Q: The target is a bacterial CHRD domain-containing protein: MRWTLAGLLLATIVAVPLHAADYQADLGPMPLDDETKAVIAGRGEAAARLDGTRLTLSGTFHGLPSRATAAHLLIGPAIGVPGTKALSLVVTGGTEGTVAGRYRLSAAQAAALRSGRLYVQIDSESAPPGYAWGPKGTLWGWLLPAHARATPGVPQRDAWFLPQLDTPRR

The starting minibinder is: MKKKYTREELDKKIKKLEEKAEKYSPEDKEILYRMIDNLKEIFDLIPEEDKEIYVDYYSEQFIKAKSTLMLQSLVNTLIRFFL

Folding the sequences together gives this model.
Amino acid sequence: MRWTLAGLLLATIVAVPLHAADYQADLGPMPLDDETKAVIAGRGEAAARLDGTRLTLSGTFHGLPSRATAAHLLIGPAIGVPGTKALSLVVTGGTEGTVAGRYRLSAAQAAALRSGRLYVQIDSESAPPGYAWGPKGTLWGWLLPAHARATPGVPQRDAWFLPQLDTPRR
Amino acid sequence: MKKKYTREELDKKIKKLEEKAEKYSPEDKEILYRMIDNLKEIFDLIPEEDKEIYVDYYSEQFIKAKSTLMLQSLVNTLIRFFL
Repeated sequence: MRWTLAGLLLATIVAVPLHAADYQADLGPMPLDDETKAVIAGRGEAAARLDGTRLTLSGTFHGLPSRATAAHLLIGPAIGVPGTKALSLVVTGGTEGTVAGRYRLSAAQAAALRSGRLYVQIDSESAPPGYAWGPKGTLWGWLLPAHARATPGVPQRDAWFLPQLDTPRR
Repeated sequence: MKKKYTREELDKKIKKLEEKAEKYSPEDKEILYRMIDNLKEIFDLIPEEDKEIYVDYYSEQFIKAKSTLMLQSLVNTLIRFFL
């Protein structure tokens, strides 16, 4: 007979303030083309604090063309190179909302975060299932050290997005 | 595992991207060559231990891309992290 006390643990995920974060992600559209540009759109941000192996993450998103359906933390081999799912995030439904999670990272997951290989992905209901970057994937962003934004004068996004190009001729 | 990535290996990948770019209209070709120039600049910024990963992955994505919008979207992804 077990004498287990069923303790009710209320897991409260508190938003991570930007200036207190160890890591930040700038969430933007995953790779798109003329067929997908209507359903792959939006913006967001995430912030994370790492205390030993305990990761607390929170973020916001807006401007999705369809409702958010899931969110993930994934590990790739390098910054900006996609990988595979490591953890699930809690995501609110809708075209705008929040993501959140609290985790005890393994040593490998913590090493991935410290080397800039951990990233956030938000999925939405109308995004296509067939893309190599993740079925239903819409927004993504890598968690990078919050103080590492020291590239002055260089645009950090959208610098060469041109929507009006023809298919190649043979 | 660390691997030294040579300029000759980069030049092979860039040549394939240039061959792809030559199949486009003059206006799109100009945009694609600017994108190739940005990739060369980014290559110098990538940590040495990661260079093979980036060149292998992104050159494959660029060769597979069927529109210049997809190519621009992939380059914009890289620009967000390096430029």

A: All structures and effects on binding here are computed predictions, not measurements.

Q: The first mutant changes binder Gln61 to Asp and Ser73 to Val. Gln61 grazes target Trp133, while Ser73 lies against target Pro31 and hydrogen-bonds to the Leu32 backbone. What happens?

A: It ranks far lower than the starting design, our baseline, and cannot be placed reliably on the target. Valine has no hydroxyl for that hydrogen bond, which may matter, but either substitution could be responsible.

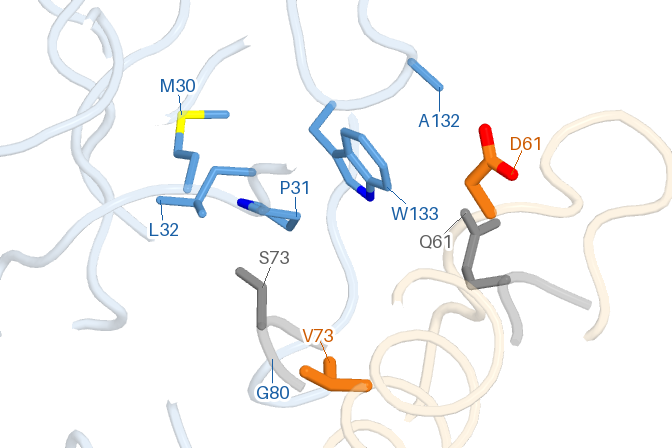
Binder Ser73 to Val and Gln61 to Asp, overlaid on the baseline pose near target Pro31, Leu32 and Trp133, with old side chains gray, new ones orange and target residues blue. These views use one predicted model apiece and draw its polar contacts as dashes; a bond that most other predictions lack is treated as absent in the text.

Q: What about binder Tyr24 to Phe with Tyr58 to Ser? Tyr24, in a loop, has no regular target contact. Tyr58, in the third helix, touches target Gly80 and hydrogen-bonds to its backbone.

A: The pair is predicted to weaken binding greatly, leaving no dependable pose. Losing the ring beside Gly80 is a plausible cause, though it is not tested alone.

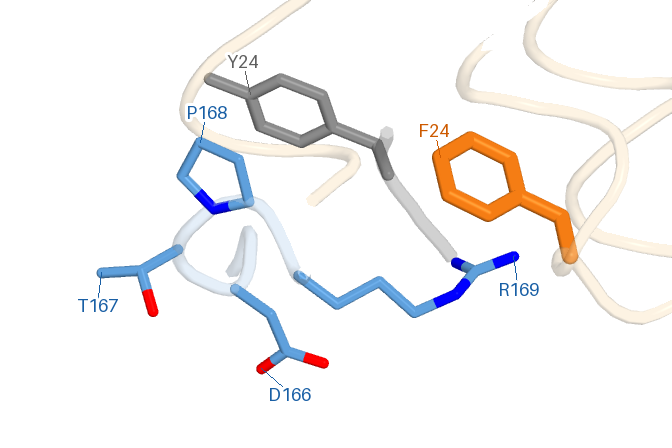
Binder Tyr24 to Phe, overlaid on the baseline pose near target Asp166 through Arg169.

Q: And binder Ser67 to Leu with Met70 to Pro? Ser67 brushes target Asp33, and Met70 nestles among target Pro31, Leu32, Asp33 and Trp133.

A: This comes out far behind in the prediction, with its placement uncertain. Proline probably both distorts the binder's fourth helix and removes methionine's long, nonpolar reach.

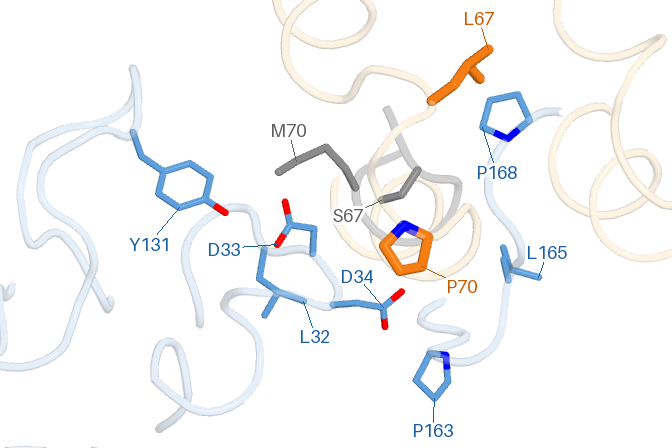
Binder Met70 to Pro and Ser67 to Leu, overlaid on the baseline pose near target Leu32, Asp33 and Asp34.

Q: Suppose binder Tyr24 goes to Leu, Asp28 to Tyr and Tyr58 to Phe. Of these, only Tyr58 steadily meets the target, at Gly80.

A: The combination is predicted to be harmless, and the baseline stays. None of the new residues holds a contact, but the binder shifts: its Arg80 gains a salt bridge to target Asp26 and touches Trp160, while its Leu74 leaves Trp133. The Tyr58 hydrogen bond appears dispensable here, perhaps because those gains compensate.

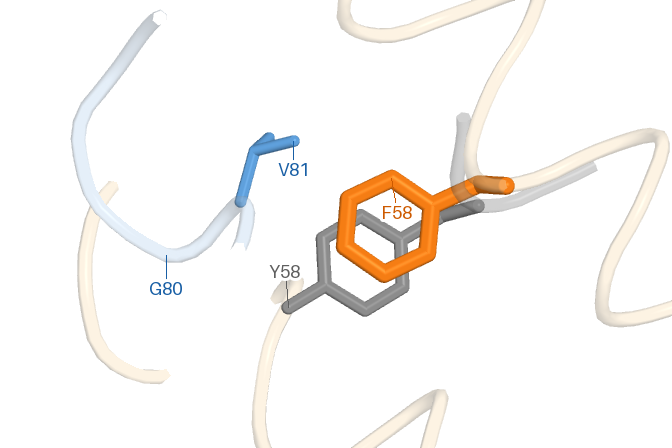
Binder Tyr58 to Phe beside target Gly80 and Val81.

Q: How does binder Pro26 to Ser with Leu69 to Glu fare? Pro26 has no steady contact, whereas Leu69 rests on target Leu32, Asp33 and Asp34.

A: It ranks about level and is not kept. In a shifted pose, Glu69 still meets both aspartates but loses Leu32 and brings its negative charge near Asp34. A new contact between binder Met70 and target Tyr131 may offset that.

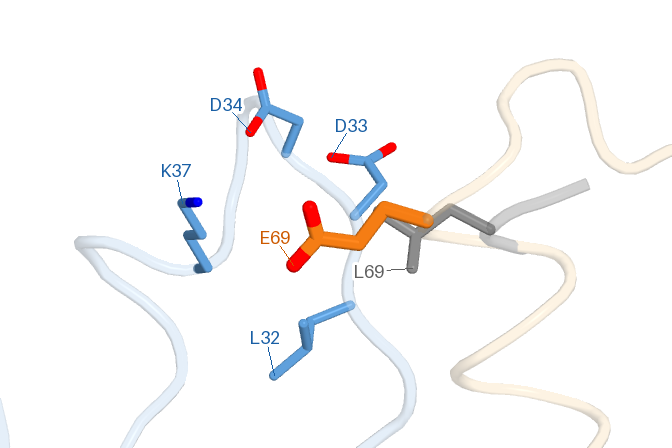
Binder Leu69 to Glu near target Leu32, Asp33, Asp34 and Lys37, with the old binder overlaid on the new pose.

Q: Take binder Lys23 to Ala with Tyr54 to Glu. Lys23 makes no lasting contact. Tyr54 covers target Ala78, Ile79 and Val81, hydrogen-bonding to the Ile79 backbone.

A: This mutant is predicted to bind far more weakly and has no trustworthy pose. A charge against that nonpolar target loop is the likelier culprit.

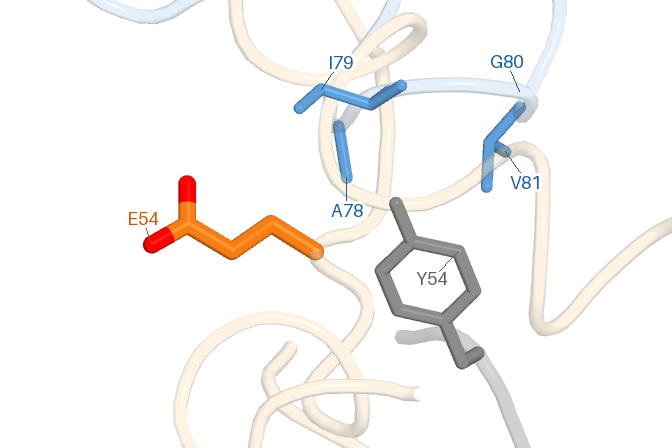
Binder Tyr54 to Glu, overlaid on the baseline pose beside target Ala78 through Val81.

Q: What of binder Ile31 to Thr, Lys66 to Thr and Leu74 to Pro? Only Leu74 has regular partners, target Pro31 and Trp133.

A: It ranks much lower, and its position on the target is unresolved. I suspect the proline, which cannot donate the backbone hydrogen bond the fourth helix needs.

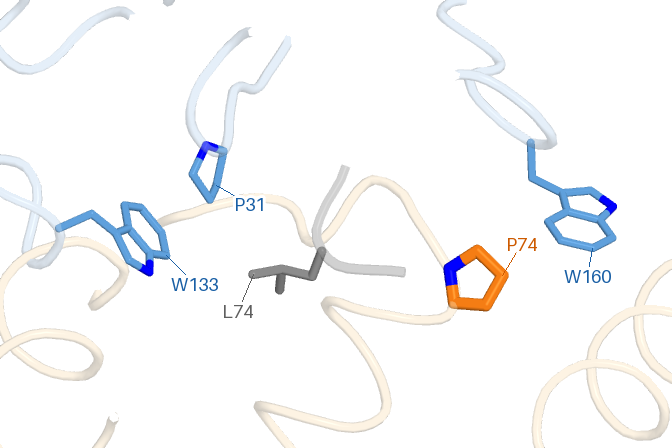
Binder Leu74 to Pro, overlaid on the baseline pose near target Pro31, Trp133 and Trp160.

Q: Now binder Ile31 to Thr, Ile53 to Leu and Tyr58 to Phe. Ile31 lacks steady contacts, Ile53 leans on target Pro77 and Val81, and Tyr58 bonds to target Gly80.

A: The set is predicted to be harmful. Thr31 reaches target Leu162, but Leu53 keeps only Pro77, and Phe58 lets go of Gly80. As the pose moves, binder Thr77 gains target Trp142, while binder Leu69 loses both aspartates and Ser73 its hydrogen bond. Phe58 was tolerated earlier, so the other substitutions or the combination may be responsible.

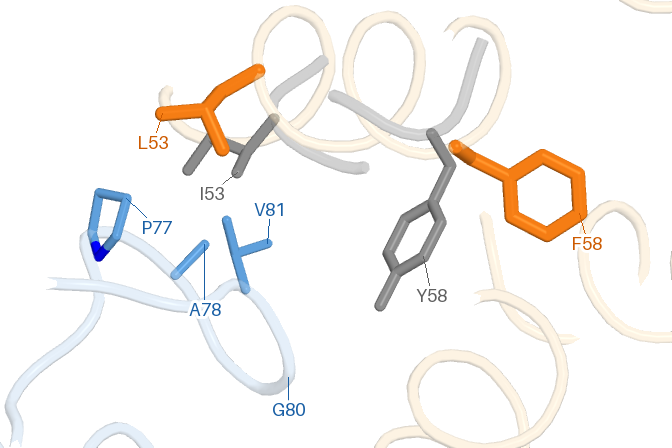
Binder Ile53 to Leu and Tyr58 to Phe beside target Pro77, Ala78, Gly80 and Val81.

Q: How about binder Asn38 to Arg with Tyr54 to Leu? Asn38, in the second helix, touches target Trp160, and Tyr54 spans target Ala78, Ile79 and Val81.

A: The pair is predicted to strengthen binding and becomes the baseline. Arg38 only skims target Gln156 and Trp160, Leu54 rests on Val81, and binder Phe82 picks up target Ile79. Leucine presumably suits this nonpolar patch better than glutamate, though neither substitution can be credited alone.

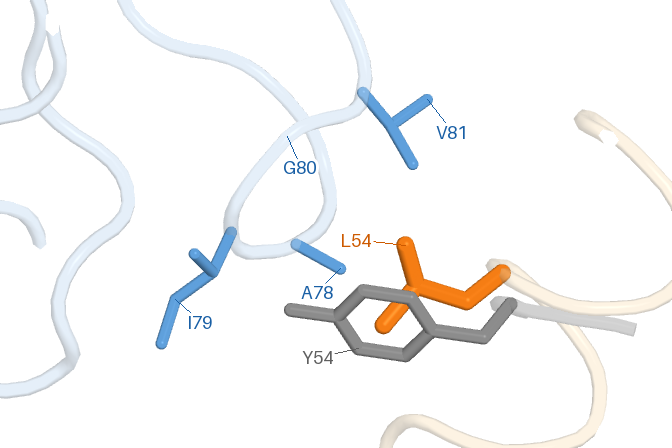
Binder Tyr54 to Leu beside target Ala78 through Val81.

Q: What if the binder's own Ile79, in the fourth helix against target Arg157, goes to Ala?

A: That comes out ahead in the prediction and is carried forward. Ala79 has no steady partner, the pose adjusts, and binder Ser73 stops leaning on target Pro31. These losses do not explain the gain; perhaps less bulk lets the helix settle better.

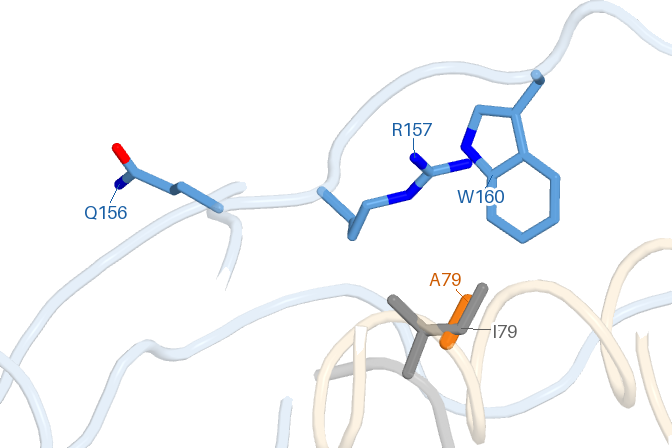
Binder Ile79 to Ala near target Gln156, Arg157 and Trp160.

Q: Consider binder Tyr24 to Leu, Leu45 to Tyr and Phe82 to Leu. Only Phe82, near the chain's end, has a regular partner, target Ile79.

A: Predicted binding is essentially unchanged, so the baseline stands. Leu82 lightly touches target Leu144, Arg149, Gln156 and Arg157. With a shift in pose, binder Asp50 meets target Ile79, hydrogen-bonds to its backbone and forms a salt bridge with Arg117. That may be balanced by binder Tyr57 and Gln61 losing their packing against Trp133, and Tyr58 against Gly80.

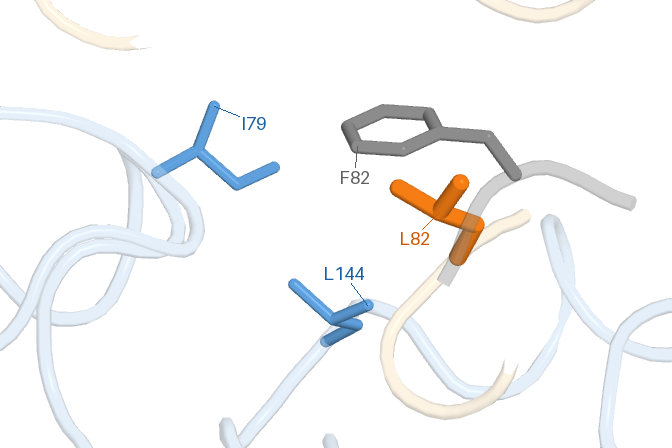
Binder Phe82 to Leu near target Ile79 and Leu144.

Q: And binder Leu45 to Tyr and Phe82 to Leu with Leu71 to Lys? Again, only Phe82 starts with a steady contact, target Ile79.

A: This mutant ranks higher and becomes the baseline. Tyr45 and Lys71 hold no target contact, and Leu82 grazes target Leu144. The pose shifts and Asp50 makes the same new interactions, this time costing only Tyr57's packing against Trp133. Adding Lys71 or keeping Tyr24 separates this from the previous mutant, so the advantage is probably indirect.

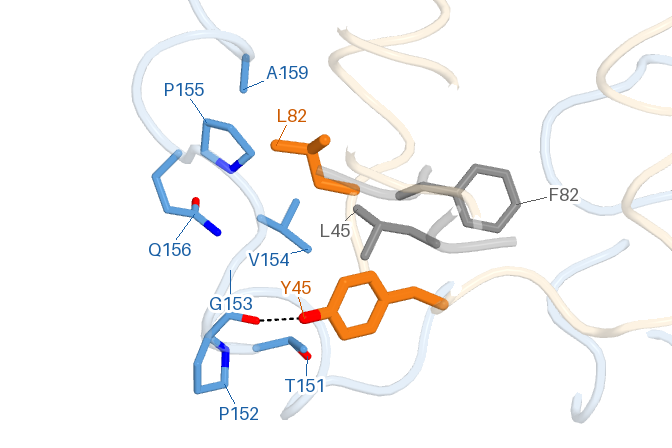
Binder Phe82 to Leu and Leu45 to Tyr near target Thr151 through Gln156, with the old binder overlaid on the new pose.

Q: What does binder Ser73 to Ile do alone? In this baseline, the serine touches target Pro31 and hydrogen-bonds to the Leu32 backbone.

A: It is predicted to weaken binding. Ile73 contacts both residues but cannot make that bond. Binder Tyr57 also loses its hydrogen bond to target Trp133, Leu69 loses Asp34, and Met70 loses Asp33. Together with the valine mutant, this suggests the site prefers something small and polar.

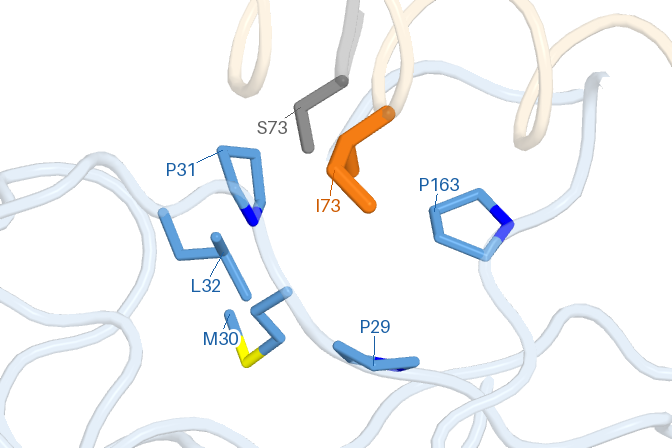
Binder Ser73 to Ile beside target Pro29 through Leu32.

Q: And binder Arg34 to Phe? The arginine, in the second helix, lies against target Phe161.

A: The substitution is predicted to be neutral and is not kept. Phe34 finds no steady partner, suggesting that this contact contributes little.

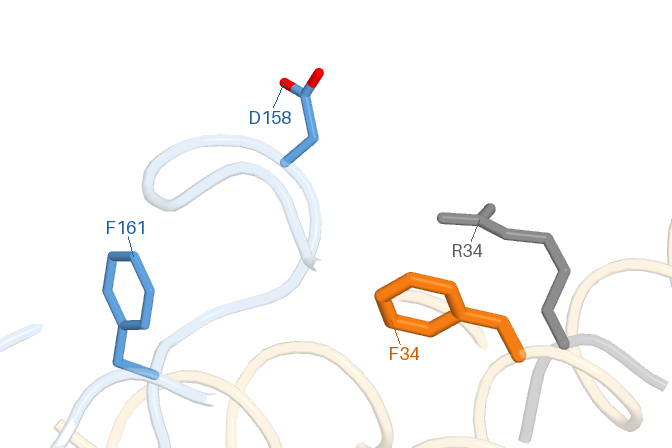
Binder Arg34 to Phe near target Asp158 and Phe161.

Q: What about binder Leu54 to Ala with Arg80 to Lys? Leu54 touches target Ile79 and Val81. Arg80 hydrogen-bonds to the target Asp26 backbone and lies against Gly28 and Ala159.

A: It ranks about the same, leaving the baseline in place. Ala54 only brushes target Ala78, Ile79 and Val81, while Lys80 hydrogen-bonds to the Asp26 and Trp140 backbones and touches Trp142. In the shifted pose, binder Thr77 gains Trp142 and Ile53 loses Val81. New contacts plausibly compensate for the lost nonpolar ones.

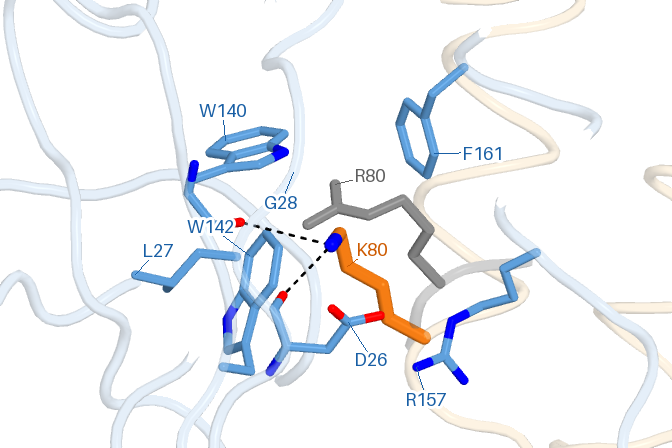
Binder Arg80 to Lys near target Asp26, Gly28, Trp140 and Trp142.

Q: Which design is best overall?

A: The one carrying Asn38 to Arg, Leu45 to Tyr, Tyr54 to Leu, Leu71 to Lys, Ile79 to Ala and Phe82 to Leu. It ranks far above the start, with a confidently predicted interface: MKKKYTREELDKKIKKLEEKAEKYSPEDKEILYRMIDRLKEIFDYIPEEDKEILVDYYSEQFIKAKSTLMKQSLVNTLARFLL

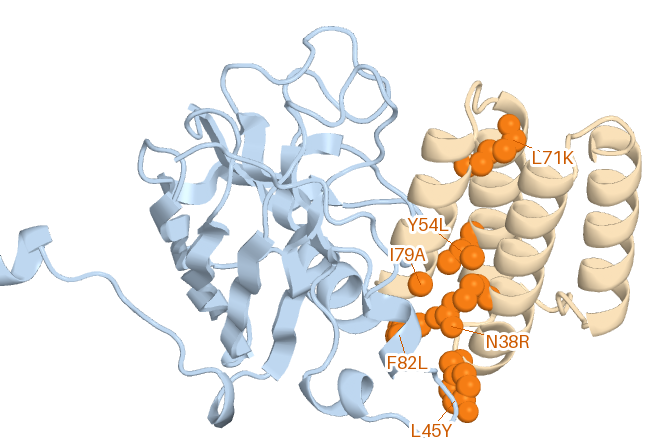
The final complex, with the target pale blue, the binder pale orange and side chains that differ from the start as orange spheres.

Q: What does this target want from a binder?

A: The predictions favor an interface carried by the binder's third and fourth helices. In the third, nonpolar Ile53 and Leu54 and aromatic Tyr57 cover the target loop from Pro77 to Pro82. Tyr57 also hydrogen-bonds to target Trp133, Tyr58 to the Gly80 backbone, and acidic Asp50 pairs with Arg117.

In the fourth, nonpolar Leu69, Met70 and Leu74 meet the target stretch from Pro31 to Asp34, with a small hydrogen-bonding serine preferred at 73. Binder Asn76 bonds to the target Phe161 backbone, Thr77 touches Trp140, and Phe81, just past the helix, touches Gly80 and Trp142. Binder position 79 does better with alanine than isoleucine, and 80 appears to accept arginine or lysine.

The predictions argue against a branched nonpolar residue at binder position 73 and, less certainly because other substitutions accompanied them, against proline in the fourth helix, glutamate at 54 and serine at 58.